# Reshaping a nanobody against a flavin reductase-like protein

The target is a bacterial protein with a flavin reductase-like domain: MVKNIDELNVNVFELFNKDWALLAAGSIGDYNAMTIGWGQLGTLWNKNVVTVFVKPVRCTHGFMDANEYFTVGFYPQEYRRDLTILGSKSGRDGDKIALTRLTPRAVVHGVTFAQAELTLICKKIYRHDMELANIPADAAKAYYAEEAPHTIYIGEVVGFVES

The starting binder is a nanobody: QVQLVESGGGLVQAGGSLRLSCAASGFTDDNYAMGWYRQAPGKEREFVAAIVVIVDLTYYADSVKGRFTISRDNAKNTVYLQMNSLKPEDTAVYYCAVKHPLDVIDSLSSPYWGQGTQVTVSS

Predicted starting complex, target first:
């Protein structure tokens, strides 16, 4: 059991890319969530931070912009299919969550799901739209040929919940 | 390097069937999706069907549901698109693509595309 965030021991090169995470913003009555496979943990301005990336085309982008806080949740492997649905399926949150075994749960400043092993509660402290001119040509072709680049969101970890 | 080779296109009469294949190589794990997209002359490329490899989860565009079936041969790392009850509106170049499993339907961008195979459905 993690008693504070300093006890977190993870392989950061697998955490998002292999295990994925669920990004959520809003409140229990009005929230949006999506699965993410890109993210970063680190230090900025002497704070423990999570960096996440959201394309403007995703519904969650509007919730990230409108809310001061967001959550990043991590799930047991048995929920991999549920996370895939939330990351790849088109539609509104209510419709796509009903296709999963995940149950929304209120936490301080946000929403997580009951099945999460760990939820990081993050206060948004920086946002920046990636600029295409600063993106290497191969990445721009692979990921941004048909849509606007990701928005970068950095949040300070201000709390967490374990299950 | 990831390589994709499509095959199985051709000319077919309306109501007929075709089976497209996409052979993939150069992957180091199963953390990807494979999809079929199509582009008719003068039209934008559109999503047709996809399979998320690691969880064997499939998706279909509304226009092809019930007529097309995507499947995978795990041993050969090959994805198939069985196209039944073909209509003239299905005429297009069909492209196989590899996608991130979390970016299958809402994005037409991909780091890897096949060369395309022509499907022509005559009335």
């Amino acid at each position: 059991m993690v008693k504070n965030i300093d006890e977190l021991n993870v392989n950061v090169f697998e955490l998002f890319n292999k295990d994925w995470a669920l990004l959520a913003a809003g409140s229990i009555g009005d929230y949006n969530a999506m699965t993410i496979g890109w993210g970063q943990l680190g230090t900025l301005w002497n704070k423990n931070v999570v960096t996440v990336f959201v394309k403007p085309v995703r519904c969650t982008h509007g919730f990230m912009d409108a809310n001061e806080y967001f959550t990043v949740g991590f799930y047991p492997q048995e929920y991999r299919r549920d996370l895939t649905i939330l990351g790849s399926k088109s539609g509104r949150d209510g419709d796509k969550i009903a296709l999963t075994r995940l149950t929304p749960r209120a936490v301080v400043h946000g929403v997580t799901f009951a099945q999460a092993e760990l939820t990081l509660i993050c206060k948004k402290i920086y946002r920046h739209d990636m600029e295409l001119a600063n993106i290497p040509a191969d990445a721009a072709k692979a990921y941004y040929a048909e849509e606007a680049p990701h928005t970068i969101y950095i949040g300070e970890v201000v709390g967490f919940v374990e299950s | 390097q990831v390589q994709l080779v499509e095959s199985g296109g051709g000319l077919v009469q309306a109501g007929g069937s075709l089976r497209l294949s996409c052979a993939a190589s150069g992957f180091t794990d199963d953390n990807y999706a494979m999809g079929w997209y199509r582009q008719a002359p003068g039209k934008e490329r559109e999503f047709v069907a996809a399979i998320v490899v690691i969880v064997d989860l499939t998706y279909y565009a509304d226009s092809v549901k019930g007529r097309f079936t995507i499947s995978r041969d795990n041993a050969k790392n090959t994805v198939y698109l069985q196209m039944n009850s073909l209509k003239p509106e299905d005429t297009a170049v069909y492209y196989c693509a590899v996608k991130h499993p979390l970016d299958v339907i809402d994005s037409l961008s991909s780091p890897y595309w096949g060369q395309g195979t022509q499907v022509t459905v005559s009335s």

Residues are numbered sequentially along each chain, without an antibody numbering scheme. All structures and binding effects here are computed, and none has been tested experimentally.

The binder's CDR1 loop reaches target Asn17 and Lys18, while CDR2 lies along the target helix bearing Arg80, Arg81 and Thr84. In CDR3, Pro101 and Leu102 rest against target Trp20, and Asp103 and Asp106 form salt bridges with target Lys55 and Arg58. The loop then follows the target's 142–147 stretch. Each mutant is compared with the baseline, the best design so far.

## p.Val55Thr

Does p.Val55Thr strengthen the binder's hold? No, predicted binding stays roughly where it was. In CDR2, valine touches target Arg80, Arg81 and Thr84, with a backbone hydrogen bond to Arg81. The similarly shaped but polar threonine keeps only the Arg80 contact, at no apparent cost.

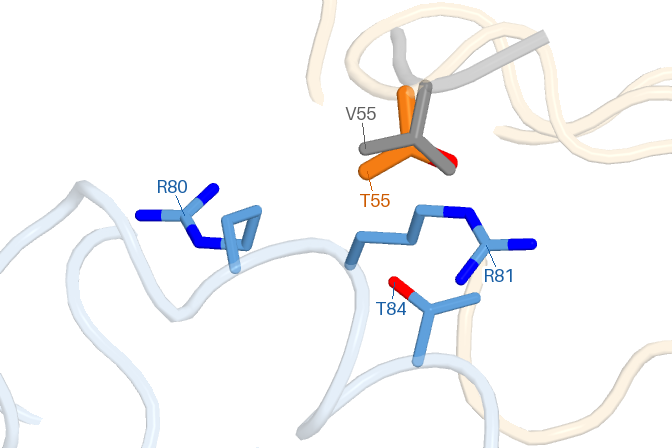
The p.Val55Thr swap near target Arg80, Arg81 and Thr84, with the old side chain gray, the new one orange and target residues blue. In every panel, a dashed line is a polar contact in that particular model; the text counts only contacts that most of the models share.

## p.Ser107Gly

True or false: p.Ser107Gly would outperform the baseline. False, the two are predicted to tie. Glycine gives up this CDR3 serine's hydrogen bond to target Glu147, and binder Pro111 leaves target Ala142. Neither contact seems essential.

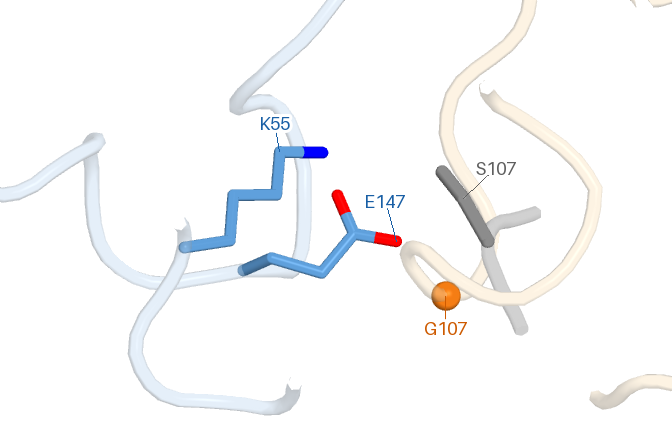
The p.Ser107Gly swap near target Lys55 and Glu147.

## p.Asn31Arg/p.Val55Thr/p.Ile105Val/p.Ser109Asn

Do these swaps make the binder less sticky? Yes, less sticky in the model. Arg31 loses asparagine's hydrogen bond to the backbone of target Asn17. Thr55 still touches target Arg80 and Arg81, Val105 still meets target Lys89, and Asn109 adds a bond to the backbone of target Tyr143. No single swap can be blamed, and the baseline stays.

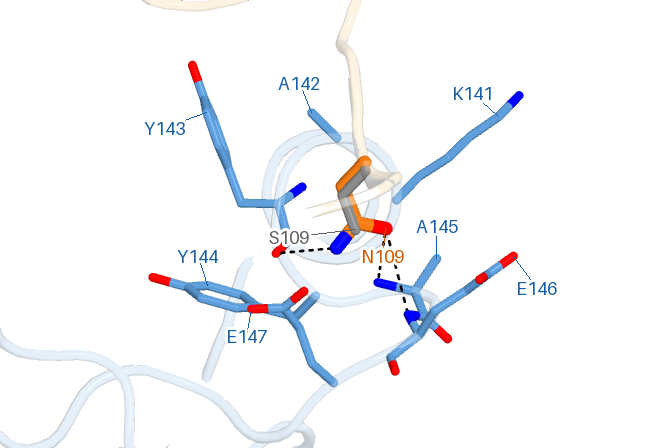
The p.Ser109Asn swap beside target residues Lys141 to Glu147.

## p.Leu102Glu

Would p.Leu102Glu bind more weakly or more strongly? Far more weakly, by prediction. Leucine nestles against target Trp20, Thr35 and Ile36, whereas the glutamate mutant cannot be placed reliably. Burying a charge against this largely nonpolar patch is probably too costly.

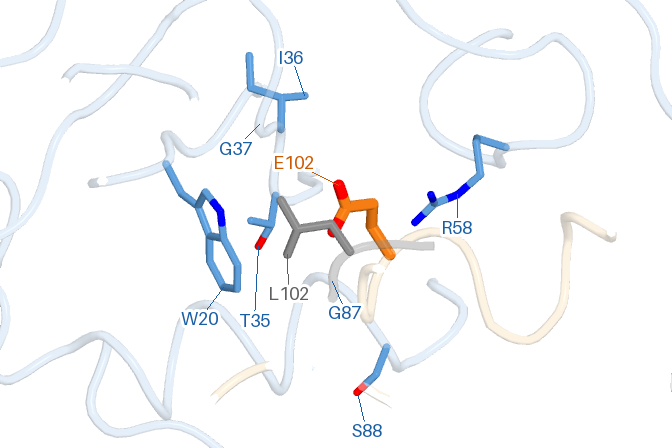
The p.Leu102Glu swap with target Trp20, Thr35, Ile36 and Arg58.

## p.Leu57Tyr

Suppose p.Leu57Tyr were introduced: what would happen to binding? Little change is predicted, although the binder shifts. This CDR2 position trades target Arg81 and Thr84 for Ser88 and Lys89. Binder Val52, Val55 and Tyr59 lose contacts, while others appear, including a salt bridge from binder Glu44 to target Lys141. Gains and losses may cancel.

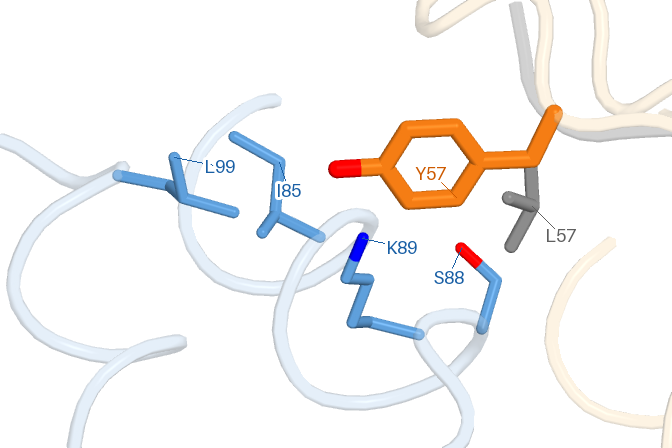
The p.Leu57Tyr swap near target Ile85, Ser88 and Lys89, with the old binder laid onto the new pose.

## p.Pro101Asn

Would p.Pro101Asn be a step backward? Yes, predicted binding worsens. Proline lies against target Trp20, and with asparagine the binder's placement becomes uncertain. Proline's ring may both suit the aromatic surface and hold CDR3 in shape.

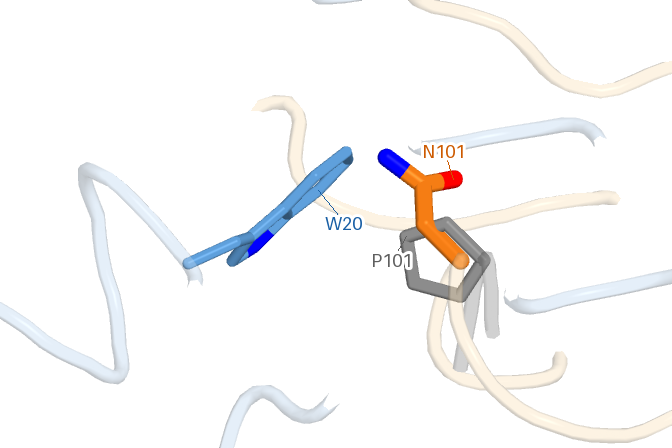
The p.Pro101Asn swap beside target Trp20.

## p.Val55Thr/p.Pro101Met/p.Asp106Tyr/p.Pro111Trp

Does this combination tighten the binder's grip? No, modeled binding gets much weaker, and no dependable arrangement emerges. The swaps remove the prolines that touch target Trp20 and Ala142, along with the aspartate that bonds to target Arg58 and Ser90. Thr55 alone was tolerated, so suspicion falls on the CDR3 changes as a group.

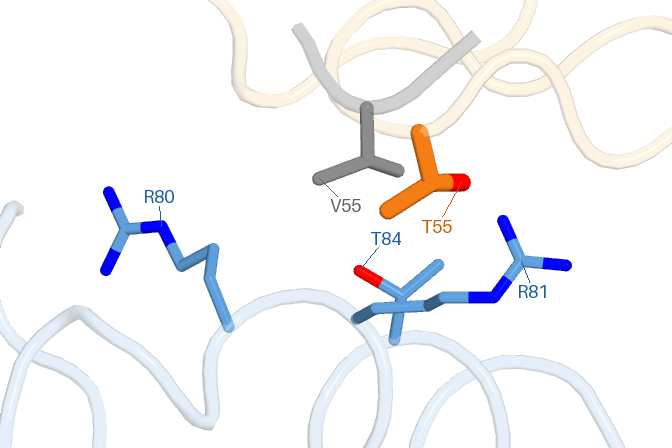
The p.Val55Thr swap near target Arg80, Arg81 and Thr84.

## p.Ser107Thr

True or false: p.Ser107Thr would beat the baseline. False, the prediction is a tie. Threonine retains a hydroxyl but only grazes target Lys55 and Glu147. As with glycine, serine's hydrogen bond to Glu147 appears dispensable.

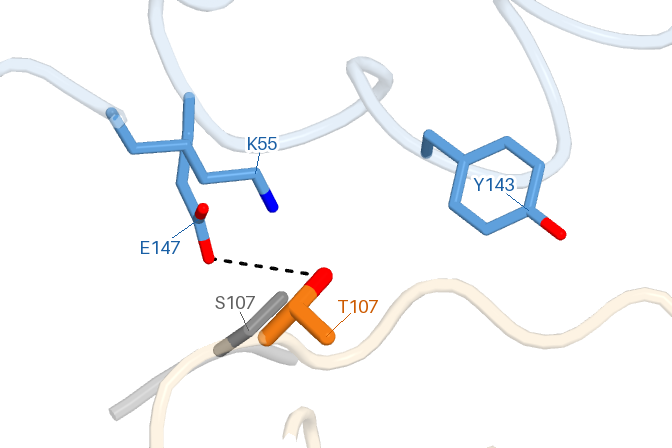
The p.Ser107Thr swap near target Lys55, Tyr143 and Glu147.

## p.Val104Tyr

Does p.Val104Tyr leave the binder less sticky? No, it is predicted to become stickier. Valine at this CDR3 position has no lasting contact. Tyrosine reaches target Arg58, Lys89 and Ser90 and hydrogen-bonds to the backbone of Cys59. Binder Ile105 also gains a backbone-to-backbone bond with target Ser88.

A long aromatic side chain with a polar tip plausibly fills space that valine cannot. That seems to outweigh the losses, which include binder Asp106's salt bridge to target Arg58 and binder Ser109's bond to target Ala145. This mutant becomes the baseline.

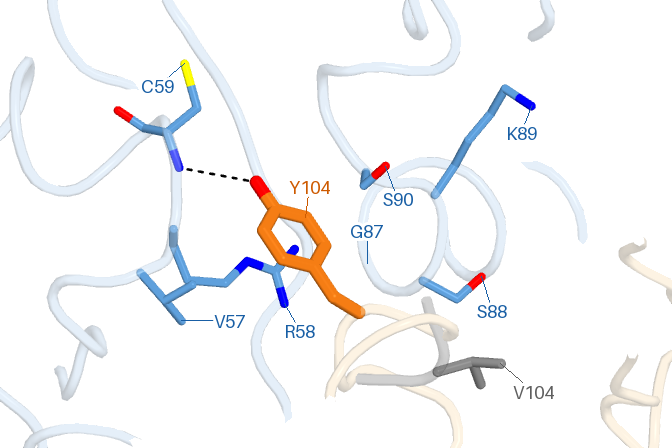
The p.Val104Tyr swap among target Arg58, Cys59, Lys89 and Ser90, with the old binder laid onto the new pose.

## p.Asn31Arg/p.Asp103Glu/p.Ser109Asn/p.Pro111Gln

Would this mutant bind more weakly or more strongly? More strongly, the model suggests. In the baseline, binder Asn31 and Asp103 now only skim the target. Arg31 bonds to the backbone of target Asn17, and the longer Glu103 restores the salt bridge to target Lys55, though near the like-charged Glu147.

Asn109 extends serine's bond with the backbone of target Tyr143 to Ala145 and Glu146. Gln111 keeps proline's contact with target Ala142 and adds a hydrogen bond to Tyr143. Longer polar side chains may suit this surface, but the credit cannot be divided. All these swaps carry forward.

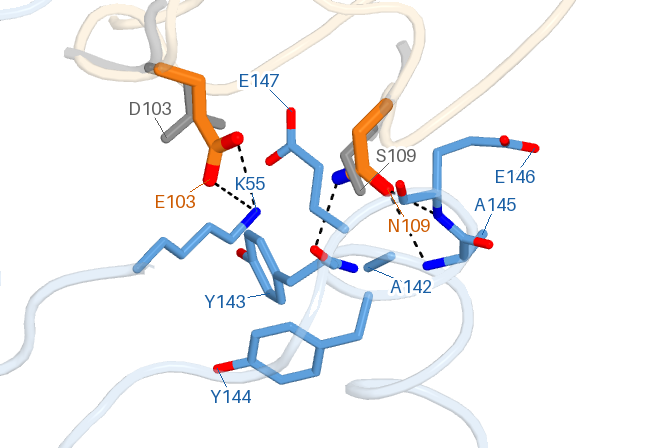
The p.Ser109Asn and p.Asp103Glu swaps with target Lys55 and Ala142 to Glu147.

## p.Ile105Val

Suppose the binder carried p.Ile105Val: what then? Probably little change in predicted binding. The bond to target Ser88 runs between backbones, so it survives the shorter side chain. Binder Tyr104 gains a hydrogen bond to target Arg58, while binder Gln111 loses hold of target Tyr143. The baseline stays.

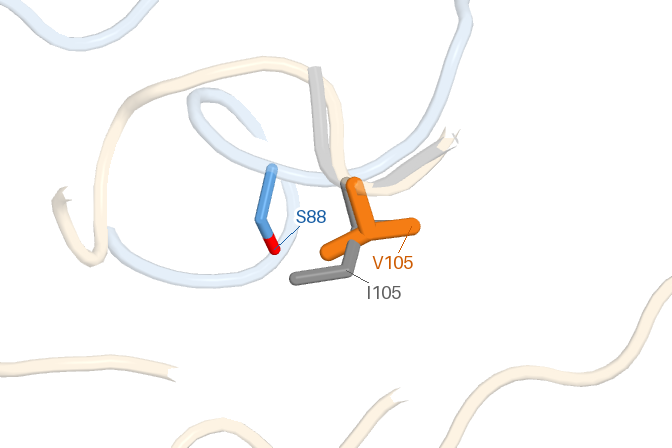
The p.Ile105Val swap beside target Ser88.

## p.Val55Thr

Would p.Val55Thr set the current baseline back? No, in the model it is more like standing still. Threonine keeps valine's contacts with target Arg80 and Arg81 but misses Thr84, and binder Arg31 loses its bond to target Asn17. Either small, branched residue seems to serve, and valine remains.

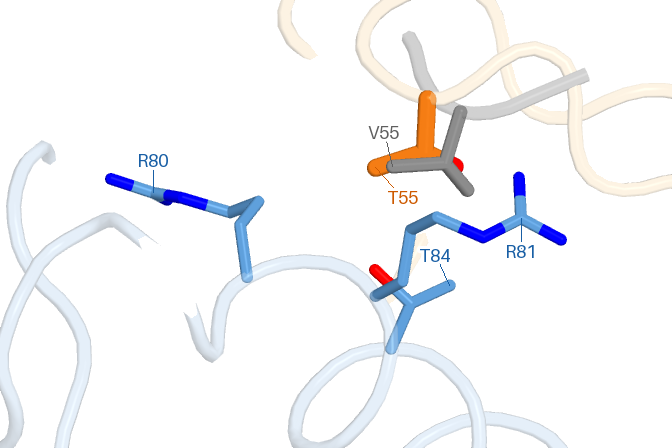
The p.Val55Thr swap against target Arg80, Arg81 and Thr84.

## p.Ser110Ala

Does p.Ser110Ala strengthen the binder's hold? Yes, predicted binding strengthens. Both serine and alanine merely brush target Ala142, so direct contact does not explain it. Binder Gln111 trades its hydrogen bond with target Tyr143 for one to the backbone of Ala142, and binder Glu103 no longer sits close to target Glu147. The loop may settle more comfortably. Ala110 joins the baseline.

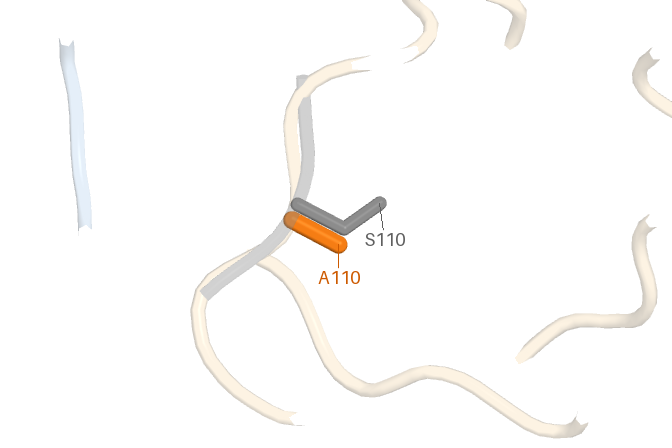
The p.Ser110Ala swap, with no target residue close enough to draw.

## p.Pro101Ile

True or false: p.Pro101Ile would outdo the baseline. False, it is predicted to fall far short. Isoleucine still touches target Trp20. Elsewhere, binder Leu57 gains contact with target Arg81, and binder Tyr59 stops resting against target Ser88, changes that hardly explain the drop. Since polar and nonpolar replacements both fare worse, proline's backbone constraint probably matters.

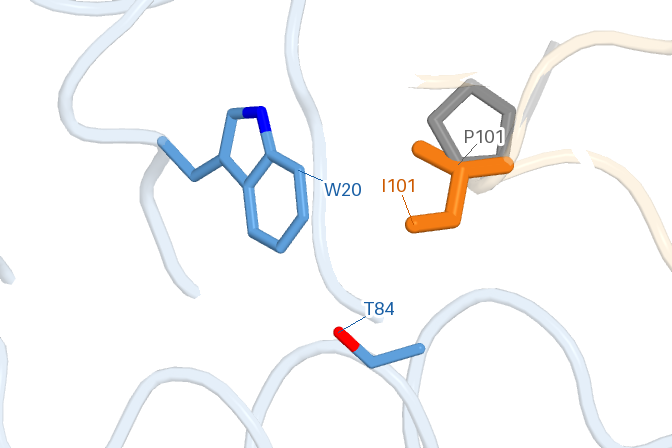
The p.Pro101Ile swap near target Trp20 and Thr84.

## p.Val55Glu/p.Leu102Val/p.Glu103Ser/p.Gln111Ile

Is this mutant less sticky toward the target? Yes, much less, according to the prediction. Glu55 preserves valine's contacts. Val102 keeps target Trp20 and Thr35 and meets Gly87, but loses Ile36 and a backbone bond to Arg58. Ser103 forfeits the salt bridge to target Lys55, and Ile111 lets go of target Ala142 and Tyr143. Any of these losses could contribute.

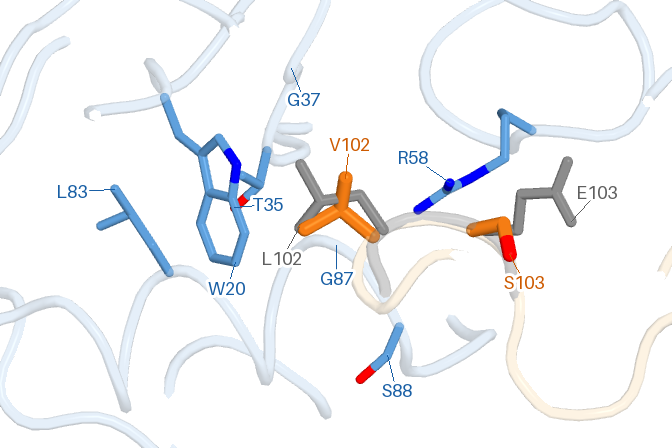
The p.Leu102Val and p.Glu103Ser swaps with target Trp20, Thr35, Arg58 and Gly87.

## p.Tyr59Arg/p.Leu102Ile/p.Asp106Leu/p.Leu108Phe

Would this mutant bind more weakly or more strongly than the baseline? Far more weakly, most likely, and the model finds no convincing placement. The swaps replace binder Tyr59 and Asp106, which hydrogen-bond to target Ser88 and Ser90, and reshape the leucines beside target Trp20 and Glu146. Their separate effects are unknown.

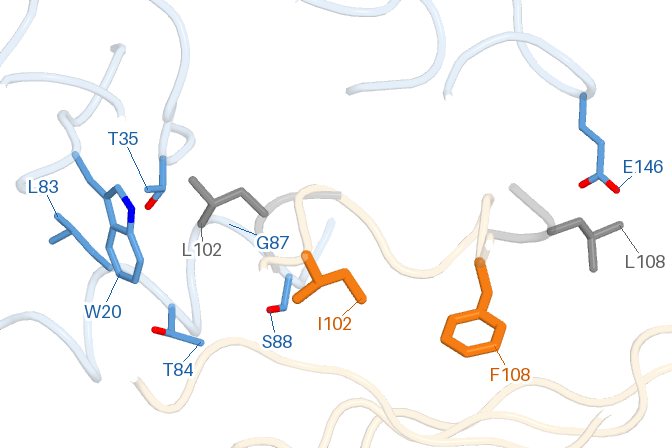
The p.Leu102Ile and p.Leu108Phe swaps with target Trp20, Thr35 and Glu146.

## What this target wants from a binder

The best design carries p.Asn31Arg/p.Asp103Glu/p.Val104Tyr/p.Ser109Asn/p.Ser110Ala/p.Pro111Gln and is predicted to bind far better than the start, with a confidently modeled interface: QVQLVESGGGLVQAGGSLRLSCAASGFTDDRYAMGWYRQAPGKEREFVAAIVVIVDLTYYADSVKGRFTISRDNAKNTVYLQMNSLKPEDTAVYYCAVKHPLEYIDSLNAQYWGQGTQVTVSS

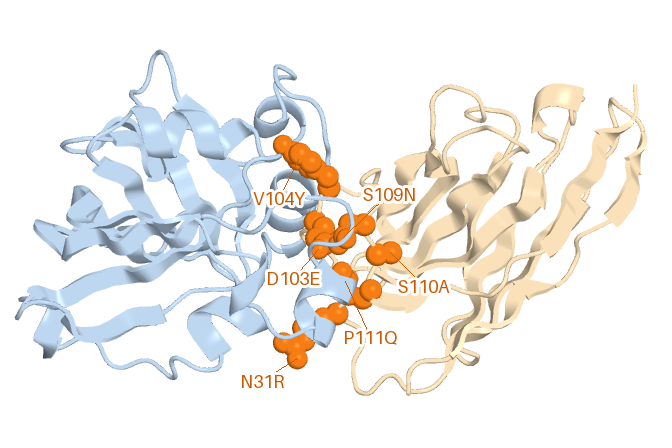
The final complex, with the target pale blue, the binder pale orange and side chains that differ from the start as orange spheres.

The predictions favor an interface led by CDR3: rigid Pro101 and nonpolar Leu102 against target Trp20, and aromatic Tyr104 reaching target Arg58, Cys59 and Ser90. They also favor small Ala110 and, as a group, Arg31 at target Asn17, acidic Glu103 at target Lys55, and the amides Asn109 and Gln111 along the target's 142–147 stretch. CDR2 adds contacts from target Arg80 to Lys89, and binder positions 55, 57, 105 and 107 tolerate the single swaps tried.

The predictions argue against replacing Pro101 or putting a negative charge at 102. They also suggest caution in reshaping Leu102 or removing the polar groups at 59, 103, 106 and 111, though that evidence comes only from combined swaps.